The target is a eukaryotic peptidylprolyl isomerase.

Target sequence: MSAFDTRELCRESENESYGVEQNFPVTVHATGLVRDTKTKFWSTKDPGQEPFTYTAGGGVIKGWDYGARGMRRGEIRGLRIPAGEGYGPRGFPSWGIPPDADLLFEIEVLDIKRNGLPI

Starting binder sequence: EIKLRPNLSSSNELILERGGKTYRVKIEMIEELNMIYVTLYEGDKVIYKIQLPRNKFPLDKDGKIIDPEKLRKEIFKRLEKFFKQQ

This is the structural model for those sequences.
Amino acid sequence: MSAFDTRELCRESENESYGVEQNFPVTVHATGLVRDTKTKFWSTKDPGQEPFTYTAGGGVIKGWDYGARGMRRGEIRGLRIPAGEGYGPRGFPSWGIPPDADLLFEIEVLDIKRNGLPI
Amino acid sequence: EIKLRPNLSSSNELILERGGKTYRVKIEMIEELNMIYVTLYEGDKVIYKIQLPRNKFPLDKDGKIIDPEKLRKEIFKRLEKFFKQQ
Repeated sequence: MSAFDTRELCRESENESYGVEQNFPVTVHATGLVRDTKTKFWSTKDPGQEPFTYTAGGGVIKGWDYGARGMRRGEIRGLRIPAGEGYGPRGFPSWGIPPDADLLFEIEVLDIKRNGLPI
Repeated sequence: EIKLRPNLSSSNELILERGGKTYRVKIEMIEELNMIYVTLYEGDKVIYKIQLPRNKFPLDKDGKIIDPEKLRKEIFKRLEKFFKQQ
């Protein structure tokens, strides 16, 4: 098990709301690091940043989208994102992400918008 | 307090002016990654980074942003907040 994945543990959390699901808006705090160096390249918690809102099933890198599925409101999950689900062989050097970098993301779900179910 | 104008030398950059100083604002849309990345430079140093979900800024059939003023307003708001918290 090379990836950090607490989704099974968090699916049984005390929250009674349904989790992150494709086509629904999600608001999160997120912090991204390059795995090998533990260097933070971006965080919603940095000065001047704000919580990030996206519609699940797109709008973020693949490893984030896949790893956040099933997260419930208030849940915090650590993700290990392989490079193929991140920035790939090109990386993103402007932000200090080298080629083929695996990433670590910490995601905290602040809000989920779902029809018919309170969140 | 801040002003944004086009960088006539680079189509994916804006010039930010604040208090007699200028900064570069680079906008990168990486289609395969579903993100819009905005990077604020002071000289060659990255001092602020913005991620925006691409699907909040829909594209037309030619791949151009349908409402570029919406994107500019969001970038302006985020940059203004950044400088206020300095």

All structures and binding outcomes here come from computation, not from experiment.

The first mutant of the binder is E28M/K81L. Its strand residue E28 rests against target F92, and its helix residue K81 forms a salt bridge with target E50. The mutant ranks far lower than the starting sequence, which remains the working design. No reliable binding pose emerges. Losing the salt bridge may contribute, but the two mutations cannot be separated here.

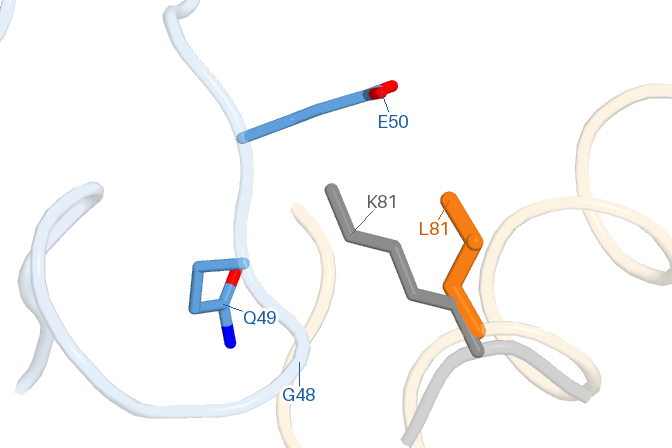
K81L near target G48, Q49 and E50, with the old side chain in gray, the new one in orange and target residues in blue. Here and below, any dashes link polar atoms that lie close in one sampled model; the text counts only contacts that most of the models share.

E28R changes only the glutamate beside target F92. Predicted affinity decreases sharply, and the binder cannot be placed with confidence. A longer, positively charged side chain probably suits this spot poorly.

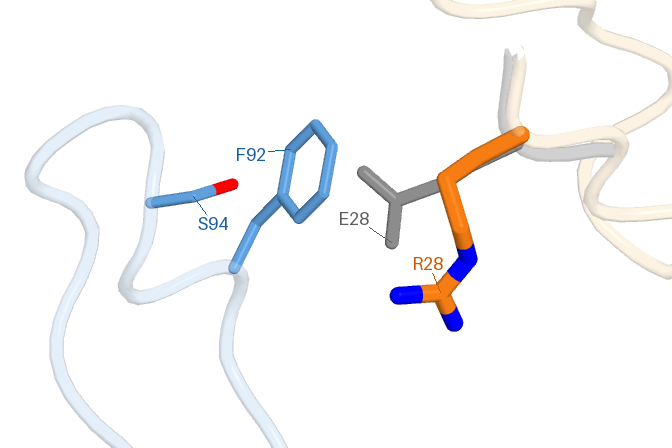
E28R beside target F92 and S94.

Q51G/R78E alters binder Q51, which lies against target W42 and W95, and binder R78, which hydrogen-bonds to target Q49 and pairs with target E50. The combination is predicted to destabilize the complex severely, leaving no dependable pose. Either mutation could be responsible: glycine removes the packing against the tryptophans, and glutamate turns an attraction to E50 into a likely repulsion.

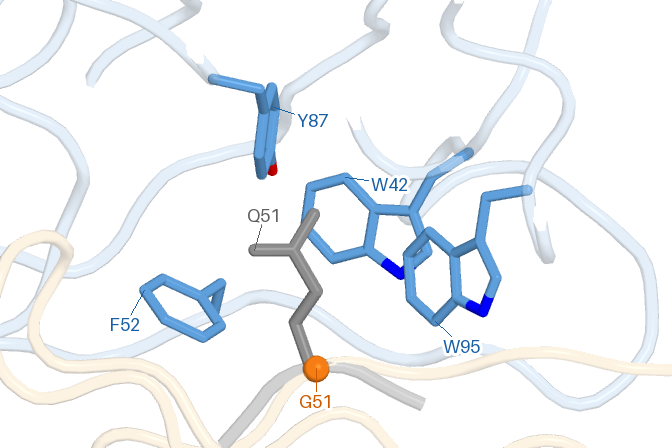
Q51G, overlaid on the earlier pose, with target W42, F52, Y87 and W95.

P53L/Q85S replaces a strand proline touching target F52 and G59, and a helix glutamine hydrogen-bonded to the backbone of target G48. The modelled interface improves, and this mutant becomes the working design. Binder L53 keeps the proline's contacts and reaches target Y54, while binder I30 gains contact with target Y87. Binder S85 only grazes target P47 and G48. Broader hydrophobic packing by leucine is a plausible cause, though neither mutation is tested alone.

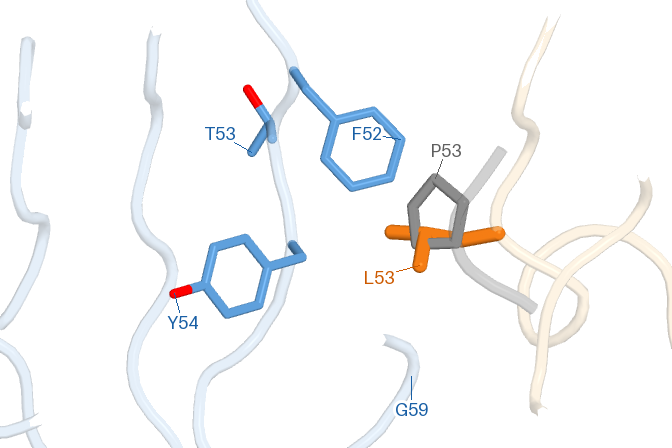
P53L with target F52, T53, Y54 and G59.

Q51S shortens the binder side chain lying against target W42 and W95. This mutant ranks far below the working design. The binder adopts a different pose, with its S51 touching target G78 and hydrogen-bonding to that residue's backbone. This suggests that glutamine's reach toward the tryptophans helps hold the original arrangement.

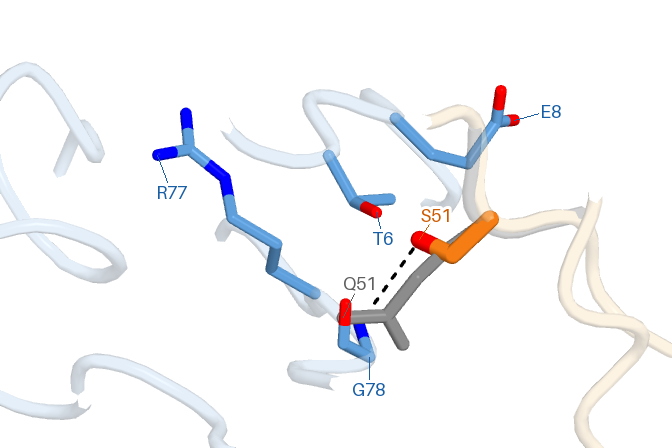
Q51S, with the old binder overlaid on the mutant's pose, near target T6, E8, R77 and G78.

In E28Q/Q51I, binder E28, which now hydrogen-bonds to target S94 as well as touching F92, loses its charge, and the glutamine at the target tryptophans becomes hydrophobic. The modelled interface deteriorates badly. Binder Q28 retains the glutamate's contacts, and I51 touches target W42, W95 and also F52. Elsewhere, however, binder I30 loses target Y87, binder M35 loses target F52, and binder R78 loses its hydrogen bond to target Q49. The branched isoleucine may nudge its neighbors out of place, although the lost charge could also matter.

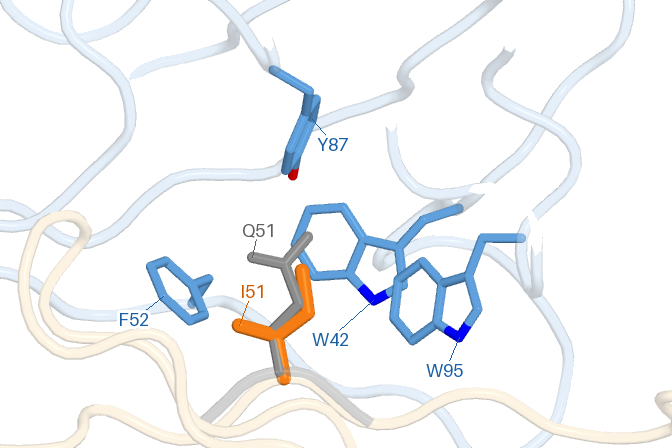
Q51I among target W42, F52, Y87 and W95.

K49Y/K81H replaces two binder lysines. K49 hydrogen-bonds to the backbone of target F41, lies along target W95 and bonds through its own backbone to target Q49, while K81 pairs with target E50. Predicted affinity decreases steeply. There is no trustworthy pose to inspect, and lost polar contacts at either site could explain the drop.

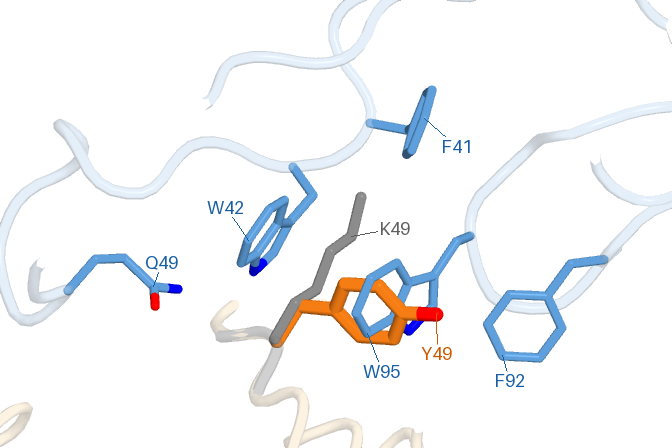
K49Y, overlaid on the earlier pose, with target F41, W42, Q49, F92 and W95.

K49Y alone replaces the lysine at target F41 and W95 while leaving binder K81 in place. It too ranks far lower and yields no reliable pose, so the tyrosine is enough to cause the loss. A rigid ring probably cannot follow the path of lysine's slender chain past the tryptophan to the target backbone.

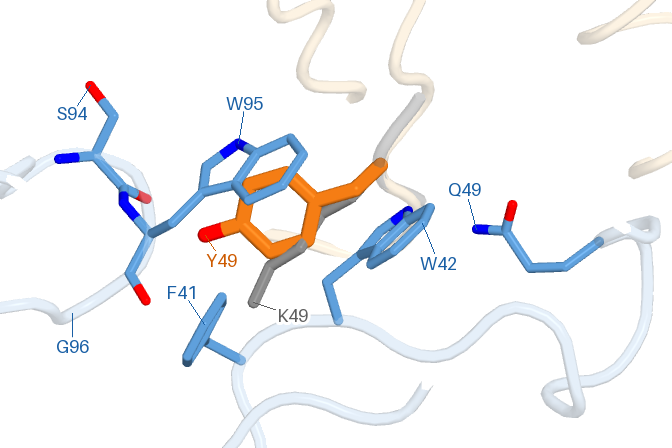
K49Y, overlaid on the earlier pose, near target F41, W42, Q49, S94 and W95.

T39L replaces a binder strand threonine that hydrogen-bonds to target W95. The mutation is predicted to destabilize the complex greatly. Leucine touches target S94 and W95, but the hydrogen bond is gone, as is the contact between binder I30 and target Y87. Extra nonpolar bulk seems a poor substitute for a well-placed hydroxyl.

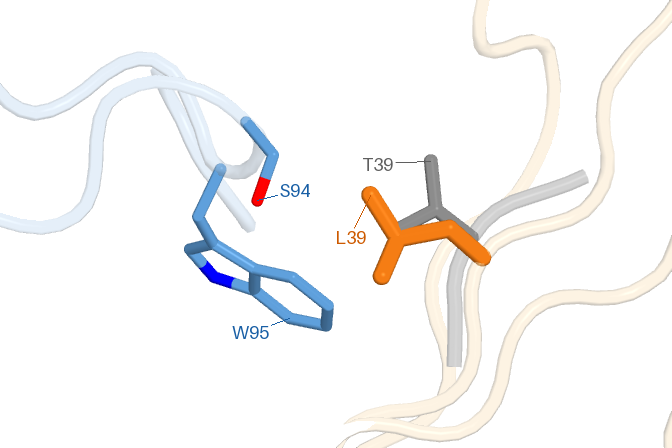
T39L beside target S94 and W95.

I30V/N34L changes a binder loop, where I30 touches target Y87 and F92, and N34 touches target G59. The modelled interface deteriorates sharply. Valine keeps F92 but falls short of Y87, and leucine still meets G59. Reduced packing may be the cause, or the loop may need a backbone shape that asparagine adopts more easily than leucine.

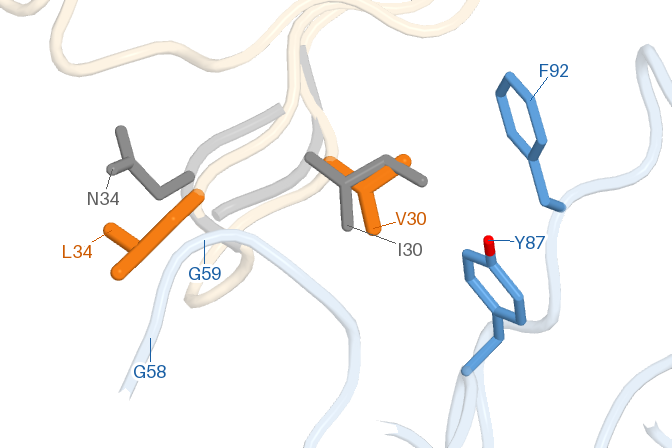
I30V/N34L with target G58, G59, Y87 and F92.

I30D/K81E puts acids in place of the isoleucine at target Y87 and F92 and the lysine paired with target E50. Predicted affinity decreases by a wide margin, and no convincing pose is found. Both mutations look costly, since one brings a charge to an aromatic patch and the other sets an acid opposite an acid.

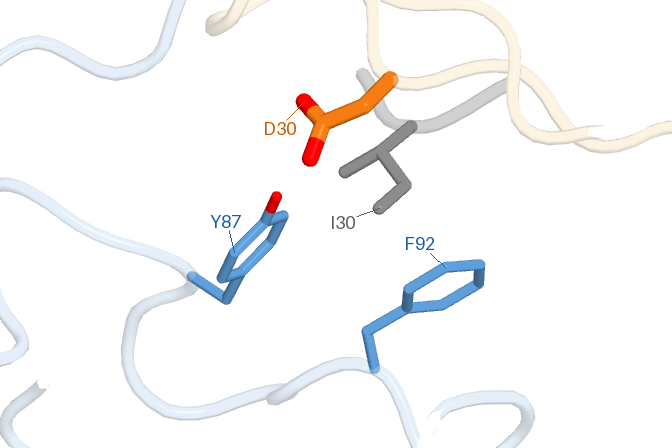
I30D, overlaid on the earlier pose, with target Y87 and F92.

R78P removes the binder helix arginine that engages target Q49 and E50. The mutant ranks far lower. Proline merely brushes target G48, and the arginine's hydrogen bond and salt bridge disappear. Binder Y48 gains a hydrogen bond to target Q49, and binder E74 no longer sits near the like-charged target E50, but these shifts evidently do not compensate. Proline may also distort the helix.

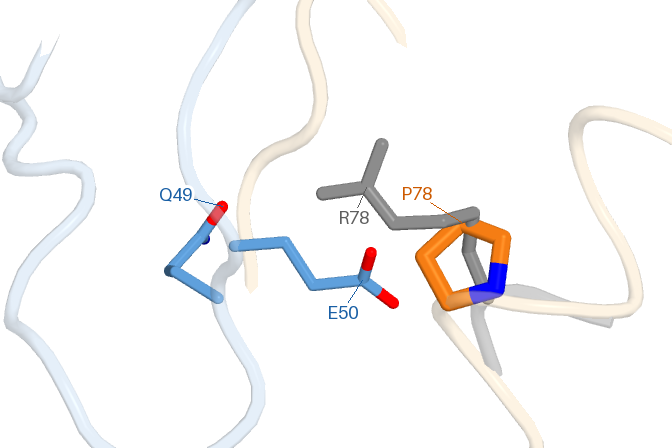
R78P near target Q49 and E50.

K26H/R78T changes the same arginine along with binder K26, a strand residue in only glancing contact with target S94. The pair is predicted to destabilize the complex heavily, and the binder's placement becomes uncertain. Loss of the arginine's polar contacts would fit every replacement tried at position 78, though a contribution from K26H cannot be excluded.

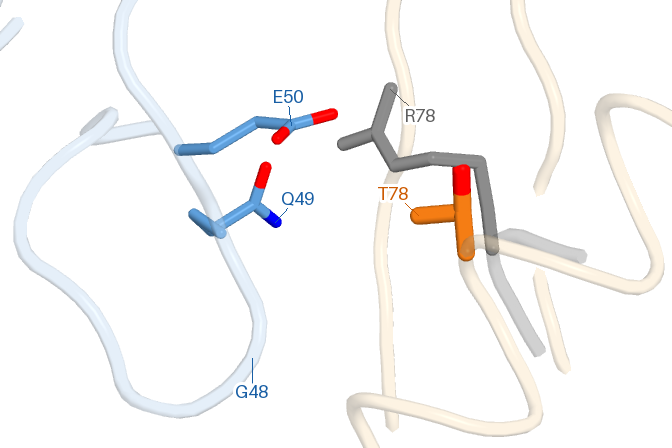
R78T near target G48, Q49 and E50.

K49Q/Q51N keeps two binder strand positions polar: K49, which contacts target F41, Q49 and W95, and Q51, which contacts target W42 and W95. Predicted affinity decreases greatly, with no credible pose. Polarity alone appears insufficient, and side-chain length, lysine's charge or both probably matter.

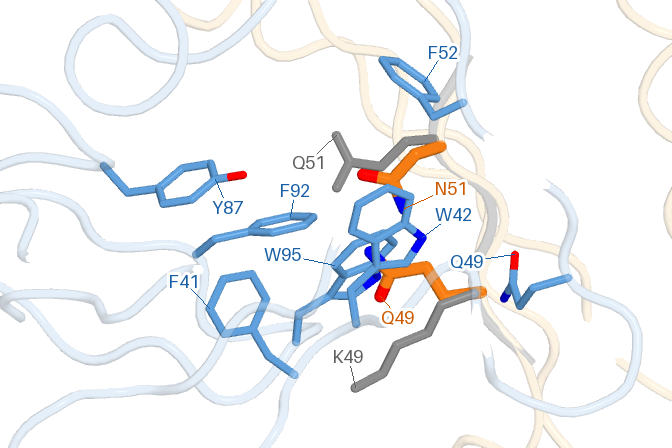
K49Q/Q51N, overlaid on the earlier pose, with target F41, W42, Q49 and W95.

L8S changes a binder loop leucine that has no consistent contact with the target. The mutant ranks higher and becomes the working design. Serine makes no lasting contact either, so the contacts do not explain the gain. An indirect effect on the binder's own loop is possible.

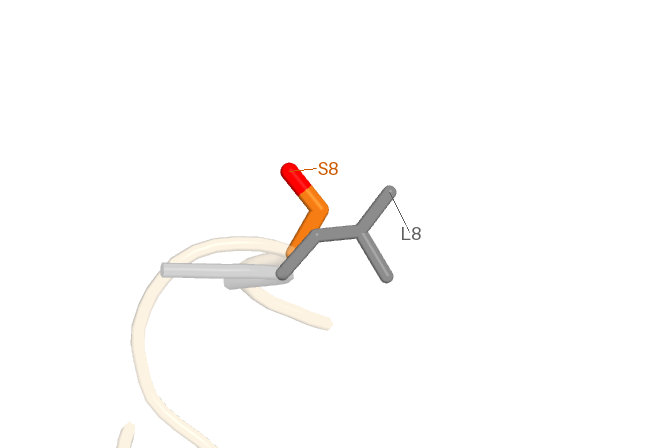
L8S, with no target residue close enough to draw.

K56M replaces a binder loop lysine that also lacks a steady target partner. Predicted affinity is essentially unchanged, and the mutation is not carried forward. Methionine likewise finds no regular partner. Binder S85 gains a hydrogen bond to the backbone of target G48, without evident benefit.

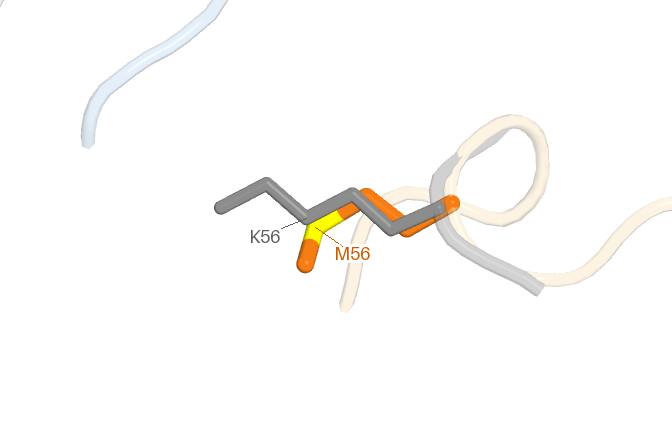
K56M, with no target residue near enough to show.

The best design overall is L8S/P53L/Q85S, which ranks far higher than the start and has a confidently predicted interface.

Final binder sequence: EIKLRPNSSSSNELILERGGKTYRVKIEMIEELNMIYVTLYEGDKVIYKIQLLRNKFPLDKDGKIIDPEKLRKEIFKRLEKFFKSQ

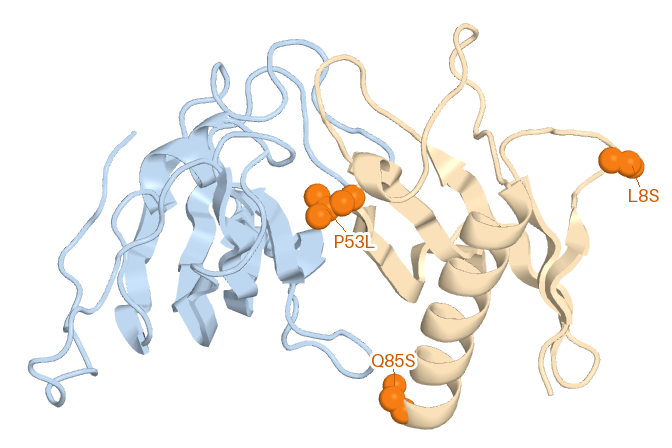
The final complex, with the target in pale blue, the binder in pale orange and the side chains changed by L8S/P53L/Q85S as orange spheres.

The predictions favor a binder that covers the target's aromatic residues while keeping specific polar contacts among them. The clearest preferences, each backed by a single mutation, are a slender lysine at binder position 49 for target F41 and W95, glutamine at 51 for target W42 and W95, a small hydrogen-bonding threonine at 39 for target W95, and glutamate rather than arginine at 28 beside target F92 and S94.

Around these, the favored design places leucine at 53 against target F52 and Y54, and isoleucine at 30 against target Y87 and F92, although the evidence for both comes from paired mutations. Binder L33, M35, Y37 and Y48 also line the modelled interface but remain untested. On the binder helix, the predictions favor long, positive side chains at 78 and 81, facing target E50, with 81 tested only in combination. Away from the interface, serine is preferred to leucine at binder position 8.

The changes to avoid, by these predictions, are shortening binder Q51, placing tyrosine at 49, trading the hydroxyl at 39 for bulk, putting proline at 78, and probably adding acids opposite target E50 or against target Y87 and F92. A new hydrophobic contact is not enough on its own when the rest of the modelled interface loses contacts.